# Substitutions in a minibinder against a Solitalea DUF4890 protein

The target is a DUF4890 domain-containing protein from Solitalea.

Target sequence: MKKLIMAVAALLITVAAYSQERTPRGAEERASMQTQKMTKSLSLTDDQQKKVQDINLMYAKKVDELREANAGDREAMFNGLKKIDGEKDAALKVVLSEKQMADYETLKKERMDKMKDQMKERKGYKNTPNKKDTV

Starting binder sequence: SAEIILKAFDEGFDILADAISAGADEDEFDKVMNEVEEEGEKALEKAIKEGDLDEEVLQKIYDENLDRLYAKIEALLAALQ

This is the structural model for those sequences.
Amino acid sequence: MKKLIMAVAALLITVAAYSQERTPRGAEERASMQTQKMTKSLSLTDDQQKKVQDINLMYAKKVDELREANAGDREAMFNGLKKIDGEKDAALKVVLSEKQMADYETLKKERMDKMKDQMKERKGYKNTPNKKDTV
Amino acid sequence: SAEIILKAFDEGFDILADAISAGADEDEFDKVMNEVEEEGEKALEKAIKEGDLDEEVLQKIYDENLDRLYAKIEALLAALQ
């Protein structure tokens, strides 16, 4: 019991540090960083940048609320993230030009594709035919 | 028991899903995946030490849960495109 609780606590602390490290509020810092990246990559006007920041902050908070409400429930987390992502993109579409929105979607797809490629490589490595202990 | 392994991968999915939704780049995703897999391996070692189940059974449970984690993460990445 105590060892399991300590192991779970250590896992949570380590991974939480990757998710929340060096941010006073987490959501505000994540939203600001994403808005800065989008400003540069999409050439946002000052007015667009303010609106995009508000959108990014609102949805960063919704993700935090979802995680807090559904910790450990993979299906609820998965469905909630899909919903939040769709709502966020719909909100961005109102603010961005057609070209900016197309570029945003392309950059998002490229990031997701790189992560999917990492998943394929991890599955291939873990499924290497030699399963016997070596050495 | 096997509950240690199940909990490790359940929590691992939540943390990976949060990172993806927060805009994690490729390097952060890789680091978080490595940490989740490492904690799953530690959970397997602890489950074996408990001695409730045979090591081969626990290894199979670990492998199945890792495969499920990969499938869920892949589905999430596909859904967020």

All structures and binding effects described here are computed predictions, and none has been measured.

## Trial 1: I4M, I20Y, E39V

With I4M, I20Y and E39V, predicted affinity decreases. Binder Ile20, in helix 1, lies against target Met112 and Met115 and hydrogen-bonds to Arg111 through its backbone. Tyr20 touches Arg111 and Met115 but loses the hydrogen bond and the Met112 contact. Binder Val39 reaches target Leu11, while position 4 makes no steady contact either way. The binder shifts, and its Phe29 and Leu76 lose some packing. The larger ring may be responsible, though it is not tested alone. The starting design remains the parent sequence.

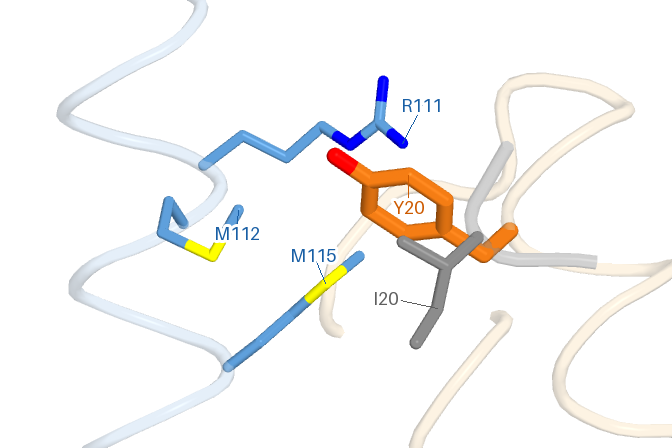
I20Y beside target Arg111, Met112 and Met115, with the old side chain in gray, the new one in orange and target residues in blue. Here and below, any dashes link polar atoms that lie close in one sampled model; the description keeps to bonds found in a majority of the models.

## Trial 2: F13A, D25E, E26W

The combination of F13A, D25E and E26W is computed to be unfavorable and is dropped. Binder Phe13 rests on target Arg74 and Met77, whereas the small Ala13 only grazes Arg74. In the binder's loop, Glu25 gains a salt bridge to target Lys37. Binder Trp26 covers target Met115, Gln118 and Arg122 but lacks Glu26's contact with Lys114 and backbone hydrogen bond to Gln118. The binder also moves, and the losses apparently outweigh the gains.

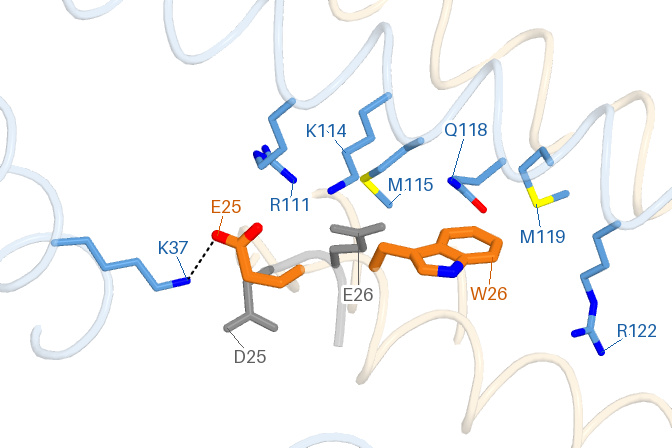
E26W and D25E among target residues including Lys37, Lys114, Met115, Gln118 and Arg122.

## Trial 3: S21E, M33L, Y70L

A binder carrying S21E, M33L and Y70L is far less likely to bind, by the model. It cannot be placed reliably, so only the old contacts offer clues. Binder Ser21 hardly reaches the target, but Met33 and Tyr70 both press on target Met119 and Arg122, with Tyr70 extending to Lys123 and Lys126. Losing that broad aromatic surface is one plausible cause. The parent sequence stays.

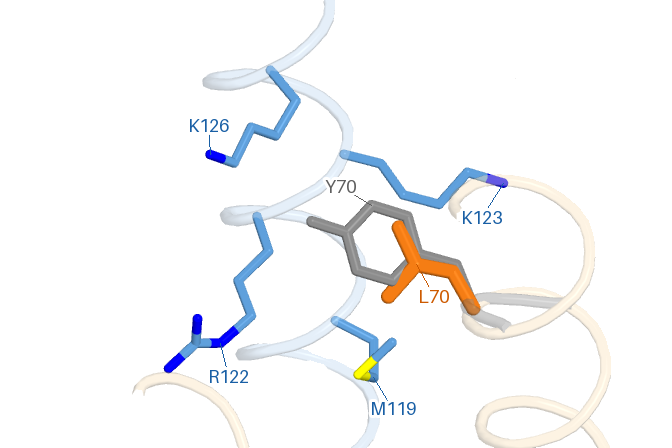
Y70L laid onto the parent's pose, with target Met119, Arg122, Lys123 and Lys126.

## Trial 4: D10V, D30N, A79H

After D10V, D30N and A79H, the modelled interaction gets much weaker, and none is kept. In the parent sequence, Asp10 and Asp30 form salt bridges with target Arg74 and Arg122, respectively, and Ala79 sits against target Lys82. The variant has no dependable pose. Removing negative charges that face arginines could explain the result, as could crowding by the histidine.

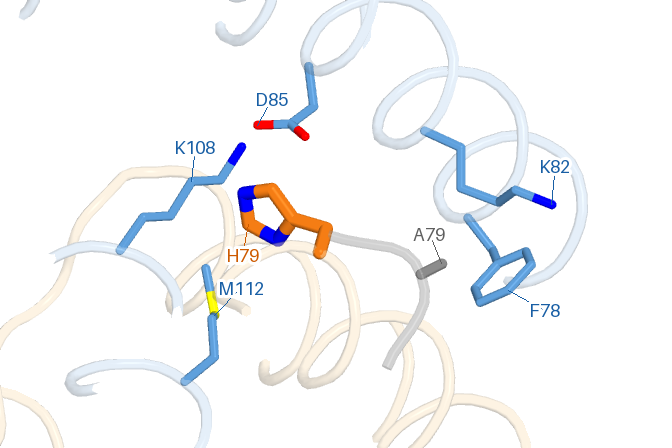
A79H laid onto the parent's pose, with target Phe78, Lys82, Asp85, Lys108 and Met112.

## Trial 5: L76I

L76I leaves predicted affinity about the same. Binder Leu76, in helix 3, contacts target Phe78 and Leu81, while Ile76 retains only Leu81. Elsewhere, binder Asp30 gains target Gln118 and binder Ile20 loses target Met112. A similarly sized hydrophobic residue seems tolerated here, but the parent sequence keeps leucine.

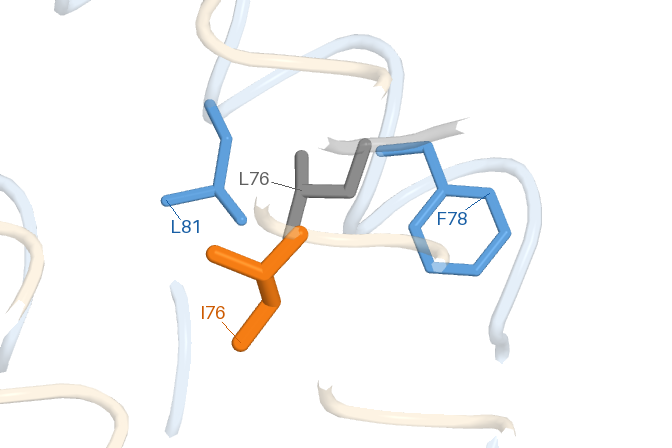
L76I next to target Phe78 and Leu81.

## Trial 6: D30E

D30E is computed to be roughly neutral and is not adopted. Binder Asp30, in helix 2, holds target Arg122 by a salt bridge and a backbone hydrogen bond. The longer Glu30 keeps only the hydrogen bond. This salt bridge thus appears dispensable, perhaps because binder Glu37 also pairs with that arginine.

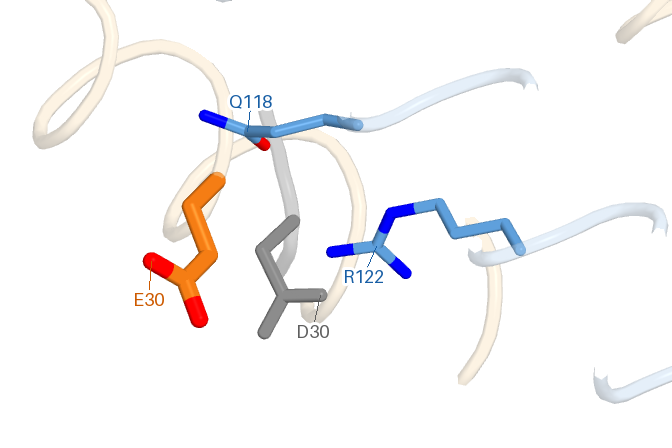
D30E with target Gln118 and Arg122.

## Trial 7: R68Y, Y70K

The variant with R68Y and Y70K is far inferior by the score and is discarded. The model finds no convincing placement for it. Binder Arg68 only brushes target Arg74, so suspicion falls on Tyr70, whose ring lies among target Met119, Arg122, Lys123 and Lys126. Lysine would add positive charge to an already positive patch. This agrees with trial 3, although neither trial isolates position 70.

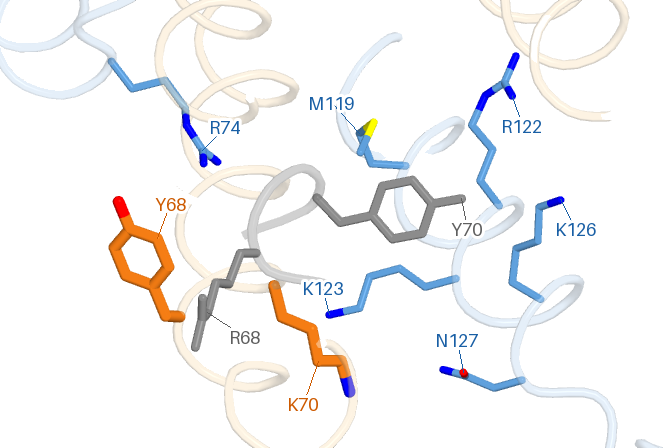
Y70K and R68Y laid onto the parent's pose, near target Arg74, Met119, Arg122, Lys123 and Lys126.

## Trial 8: E26P

Predicted affinity increases with E26P. At the start of binder helix 2, Glu26 touches target Lys114 and makes a backbone hydrogen bond to Gln118. Pro26 keeps both and adds packing against target Arg111 and Met115. Binder Ala22 also gains target Arg30, while binder Phe29 loses Gln118. Proline suits the first turn of a helix, and it probably steadies this corner while offering a compact nonpolar surface. E26P enters the parent sequence.

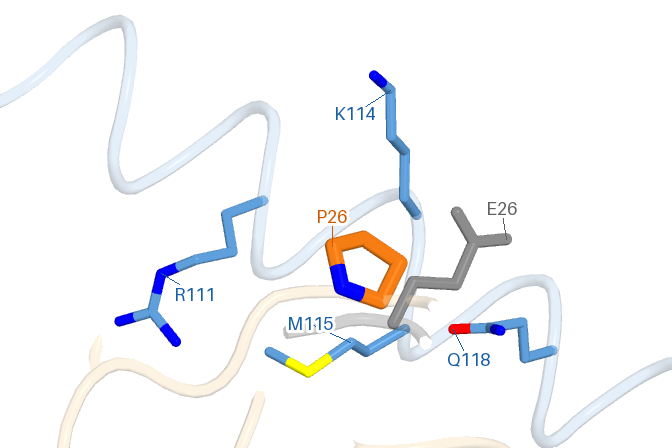
E26P with target Arg111, Lys114, Met115 and Gln118.

## Trial 9: D10Y, E74M

D10Y and E74M together make the design more likely to bind, by the model. Binder Asp10's salt bridge to target Arg74 gives way to tyrosine packing on the same residue. Binder Glu74 touches target Met119 and pairs with Lys123, whereas Met74 lies against Lys116, Met119 and Lys120. The long aliphatic stems of lysine and arginine can serve as nonpolar surfaces, which may explain the gain, though the two contributions cannot be separated. Both substitutions are carried forward.

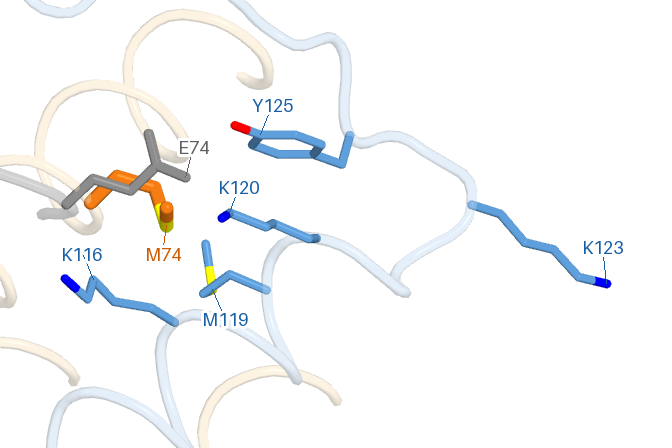
E74M among target Lys116, Met119, Lys120, Lys123 and Tyr125.

## Trial 10: I20E, L76I, L77Q

I20E, L76I and L77Q are computed to be highly unfavorable as a set, and the parent sequence stands. No trustworthy pose emerges. In the parent, Ile20 rests on target Met112, and Leu77 on target Met115 and Lys116. Since L76I alone is about neutral in trial 5, the likelier cause is placing charged or polar groups against these methionines.

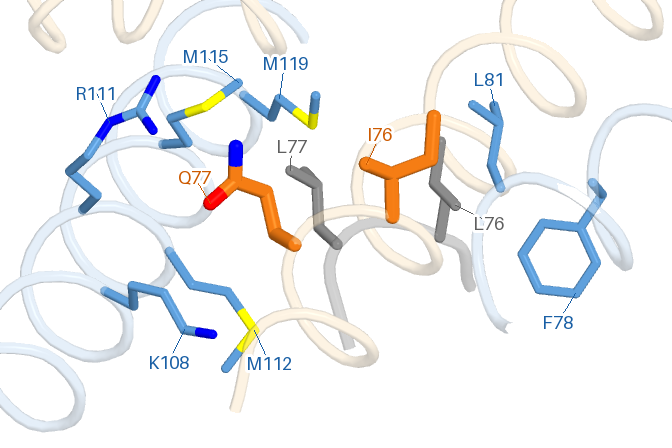
L77Q and L76I with target residues including Phe78, Leu81, Met112, Met115 and Met119.

## Trial 11: K72Y, A75L, L76W

With K72Y, A75L and L76W, predicted affinity decreases sharply. Binder Tyr72 settles against target Arg74, which Lys72 only skims, and Leu75 keeps alanine's contact with target Phe78. Binder Trp76 retains target Leu81 but loses Phe78. The pose changes, separating binder Met74 from target Lys120 and binder Ala79 from target Lys82. This much added bulk may keep helix 3 from seating properly. None of it is retained.

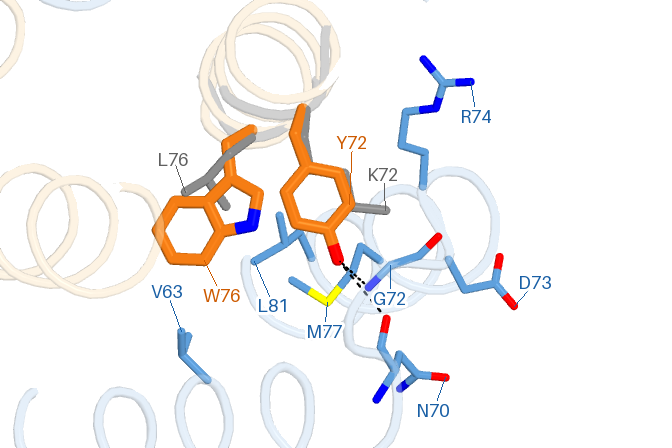
K72Y and L76W, with the old binder laid onto the new pose, near target Val63, Arg74, Met77 and Leu81.

## Trial 12: A22L, D67H, R68L

The modelled interaction gets far weaker with A22L, D67H and R68L, so the parent sequence is unchanged. Binder Ala22 sits against target Arg30, while Asp67 and Arg68 make only glancing contacts. The variant's placement is uncertain. Leucine might crowd position 22, but the contacts do not establish a cause.

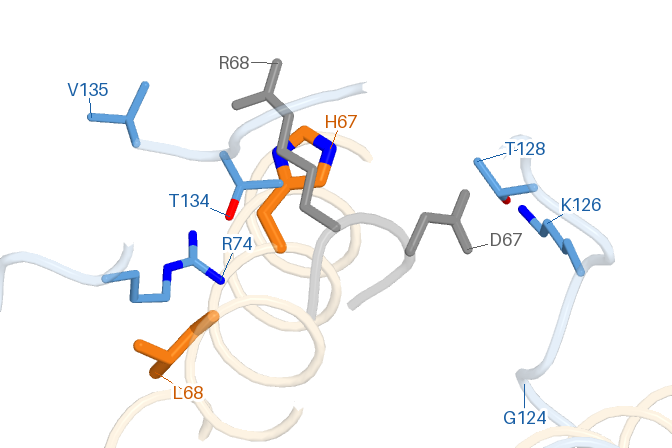
D67H and R68L laid onto the parent's pose, near target Arg74, Gly124, Thr128 and Thr134.

## Trial 13: D14S, M33Q

The pair D14S and M33Q is inferior by the score and is set aside. Binder Asp14 hydrogen-bonds to the backbone of target Gly72, whereas Ser14 merely grazes Arg67 and Met77. Binder Gln33 keeps methionine's contact with target Arg122 but loses Met119. Either loss could matter, and new packing of binder Glu37 on Arg122 evidently does not compensate.

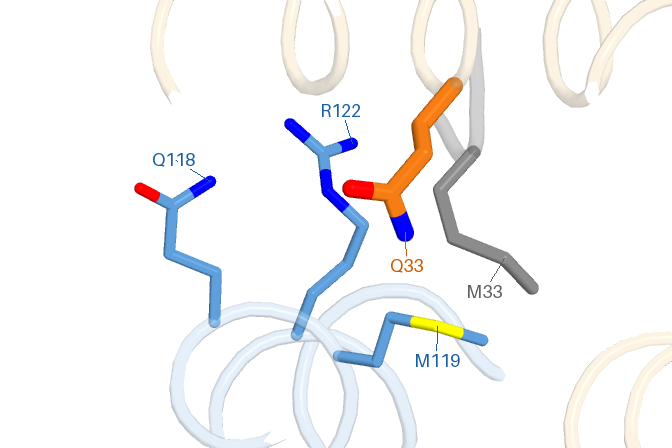
M33Q beside target Gln118, Met119 and Arg122.

## Trial 14: F29L

F29L makes the design much less likely to bind, by the model. Binder Phe29, in helix 2, spans target Met115 and Met119, but Leu29 reaches only Met115. Binder Phe13 also loses target Met77. Aromatic rings pair well with methionine, and this single substitution suggests that the site needs the ring's size and shape as well as hydrophobicity. Phe29 stays.

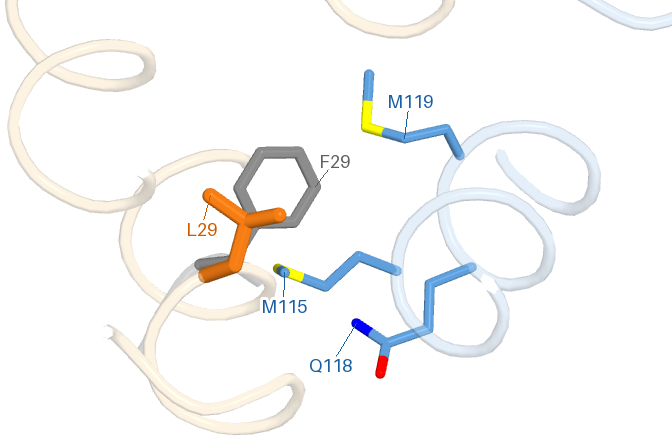
F29L with target Met115, Gln118 and Met119.

## Trial 15: R68P

R68P is computed to be unfavorable and is not kept. Both binder Arg68 and Pro68 scarcely touch the target, so contacts explain little. Unlike position 26, this position lies within a helix, where proline removes a backbone hydrogen bond and may distort helix 3.

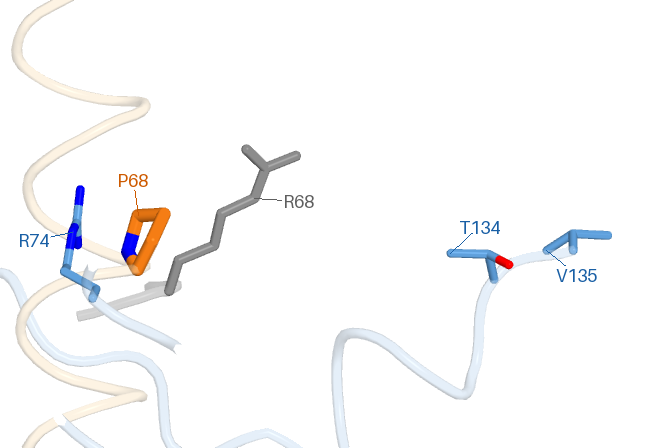
R68P near target Arg74, Thr134 and Val135.

## Trial 16: I15W, A24W, L76Y

With I15W, A24W and L76Y, the modelled interaction gets much weaker. Binder position 15 moves from target Tyr18 to Arg22 and Pro24. Binder Trp24 lies on target Arg25 and lacks Ala24's backbone hydrogen bond to Arg111, while Tyr76 keeps leucine's partners. As the binder shifts, it gains contacts near the target's N-terminus but loses others with target Arg74, Met77 and Lys108. The large rings may be displacing it from a better fit. The parent sequence is retained.

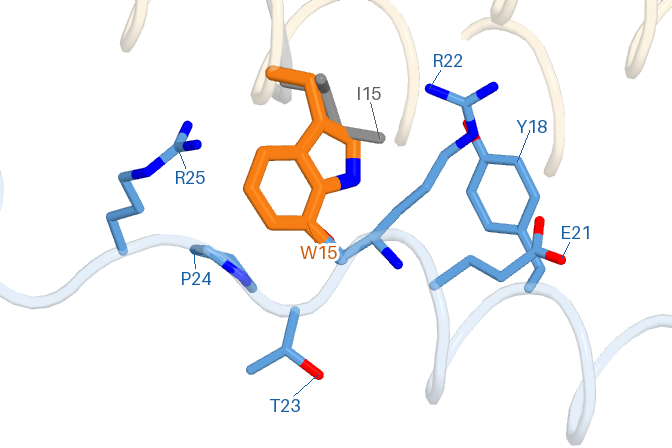
I15W, with the old binder laid onto the new pose, near target Tyr18, Arg22, Pro24 and Arg25.

## Trial 17: A17L, S21Q, M33T

With A17L, S21Q and M33T, predicted affinity increases. Binder Ala17 and Ser21 hardly reach the target. Leu17 now meets target Arg67 and Leu81, and Gln21 hydrogen-bonds to target Arg30 while resting against it, Ala60 and Val63. Binder Thr33 preserves the contacts with target Met119 and Arg122. The pose adjusts, adding salt bridges from binder Asp14 to target Arg67 and from binder Asp18 to target Arg30. The longer side chains plausibly fill unused space along helix 1, though no substitution is isolated. All three are kept.

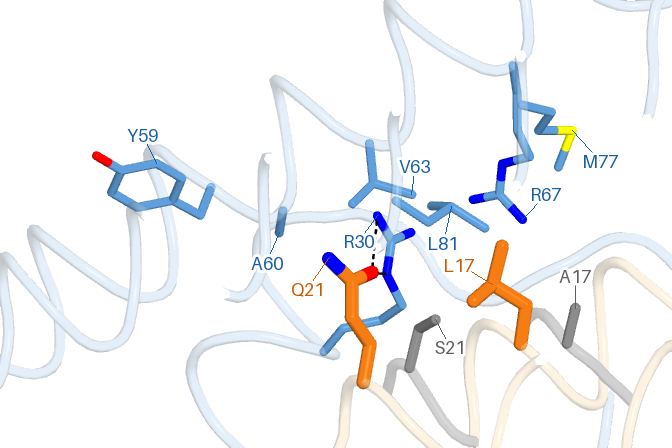
S21Q and A17L among target residues including Arg30, Ala60, Val63, Arg67 and Leu81.

## The final design

The best design comes from trial 17 and carries D10Y, A17L, S21Q, E26P, M33T and E74M. It is far superior to the start by the score, and its interface is predicted with confidence.

Final sequence: SAEIILKAFYEGFDILLDAIQAGADPDEFDKVTNEVEEEGEKALEKAIKEGDLDEEVLQKIYDENLDRLYAKIMALLAALQ

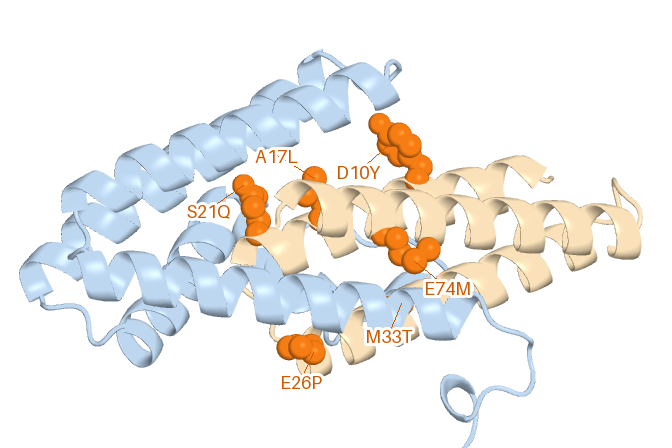
The whole final complex, with the target in pale blue, the binder in pale orange and side chains that differ from the start as orange spheres.

## What the target wants from a binder

The predictions favor a nonpolar surface over target Met112, Met115 and Met119, supplied by binder Ile20, Phe29, Tyr70, Ile73, Met74, Leu77 and Leu80. The clearest evidence supports an aromatic ring at position 29 and proline at 26. Leucine and isoleucine serve about equally at 76, facing target Leu81.

Around this core, the model favors acidic and polar partners for the target's arginines: binder Asp14, Asp18 and Gln21 toward target Arg30 and Arg67, and binder Asp30, Asn34 and Glu37 toward target Arg122. Grouped substitutions also support leucine at 17 and a residue at 33 that still reaches target Met119. Binder Tyr10 is less certain, since it has no clear contact in the final pose.

The predictions disfavor replacing Phe29 with leucine or putting proline at 68, within helix 3. On the weaker evidence of combined substitutions, they also argue against removing the rings at binder positions 13 and 70, placing polar residues at 20 and 77, and adding several bulky side chains at once.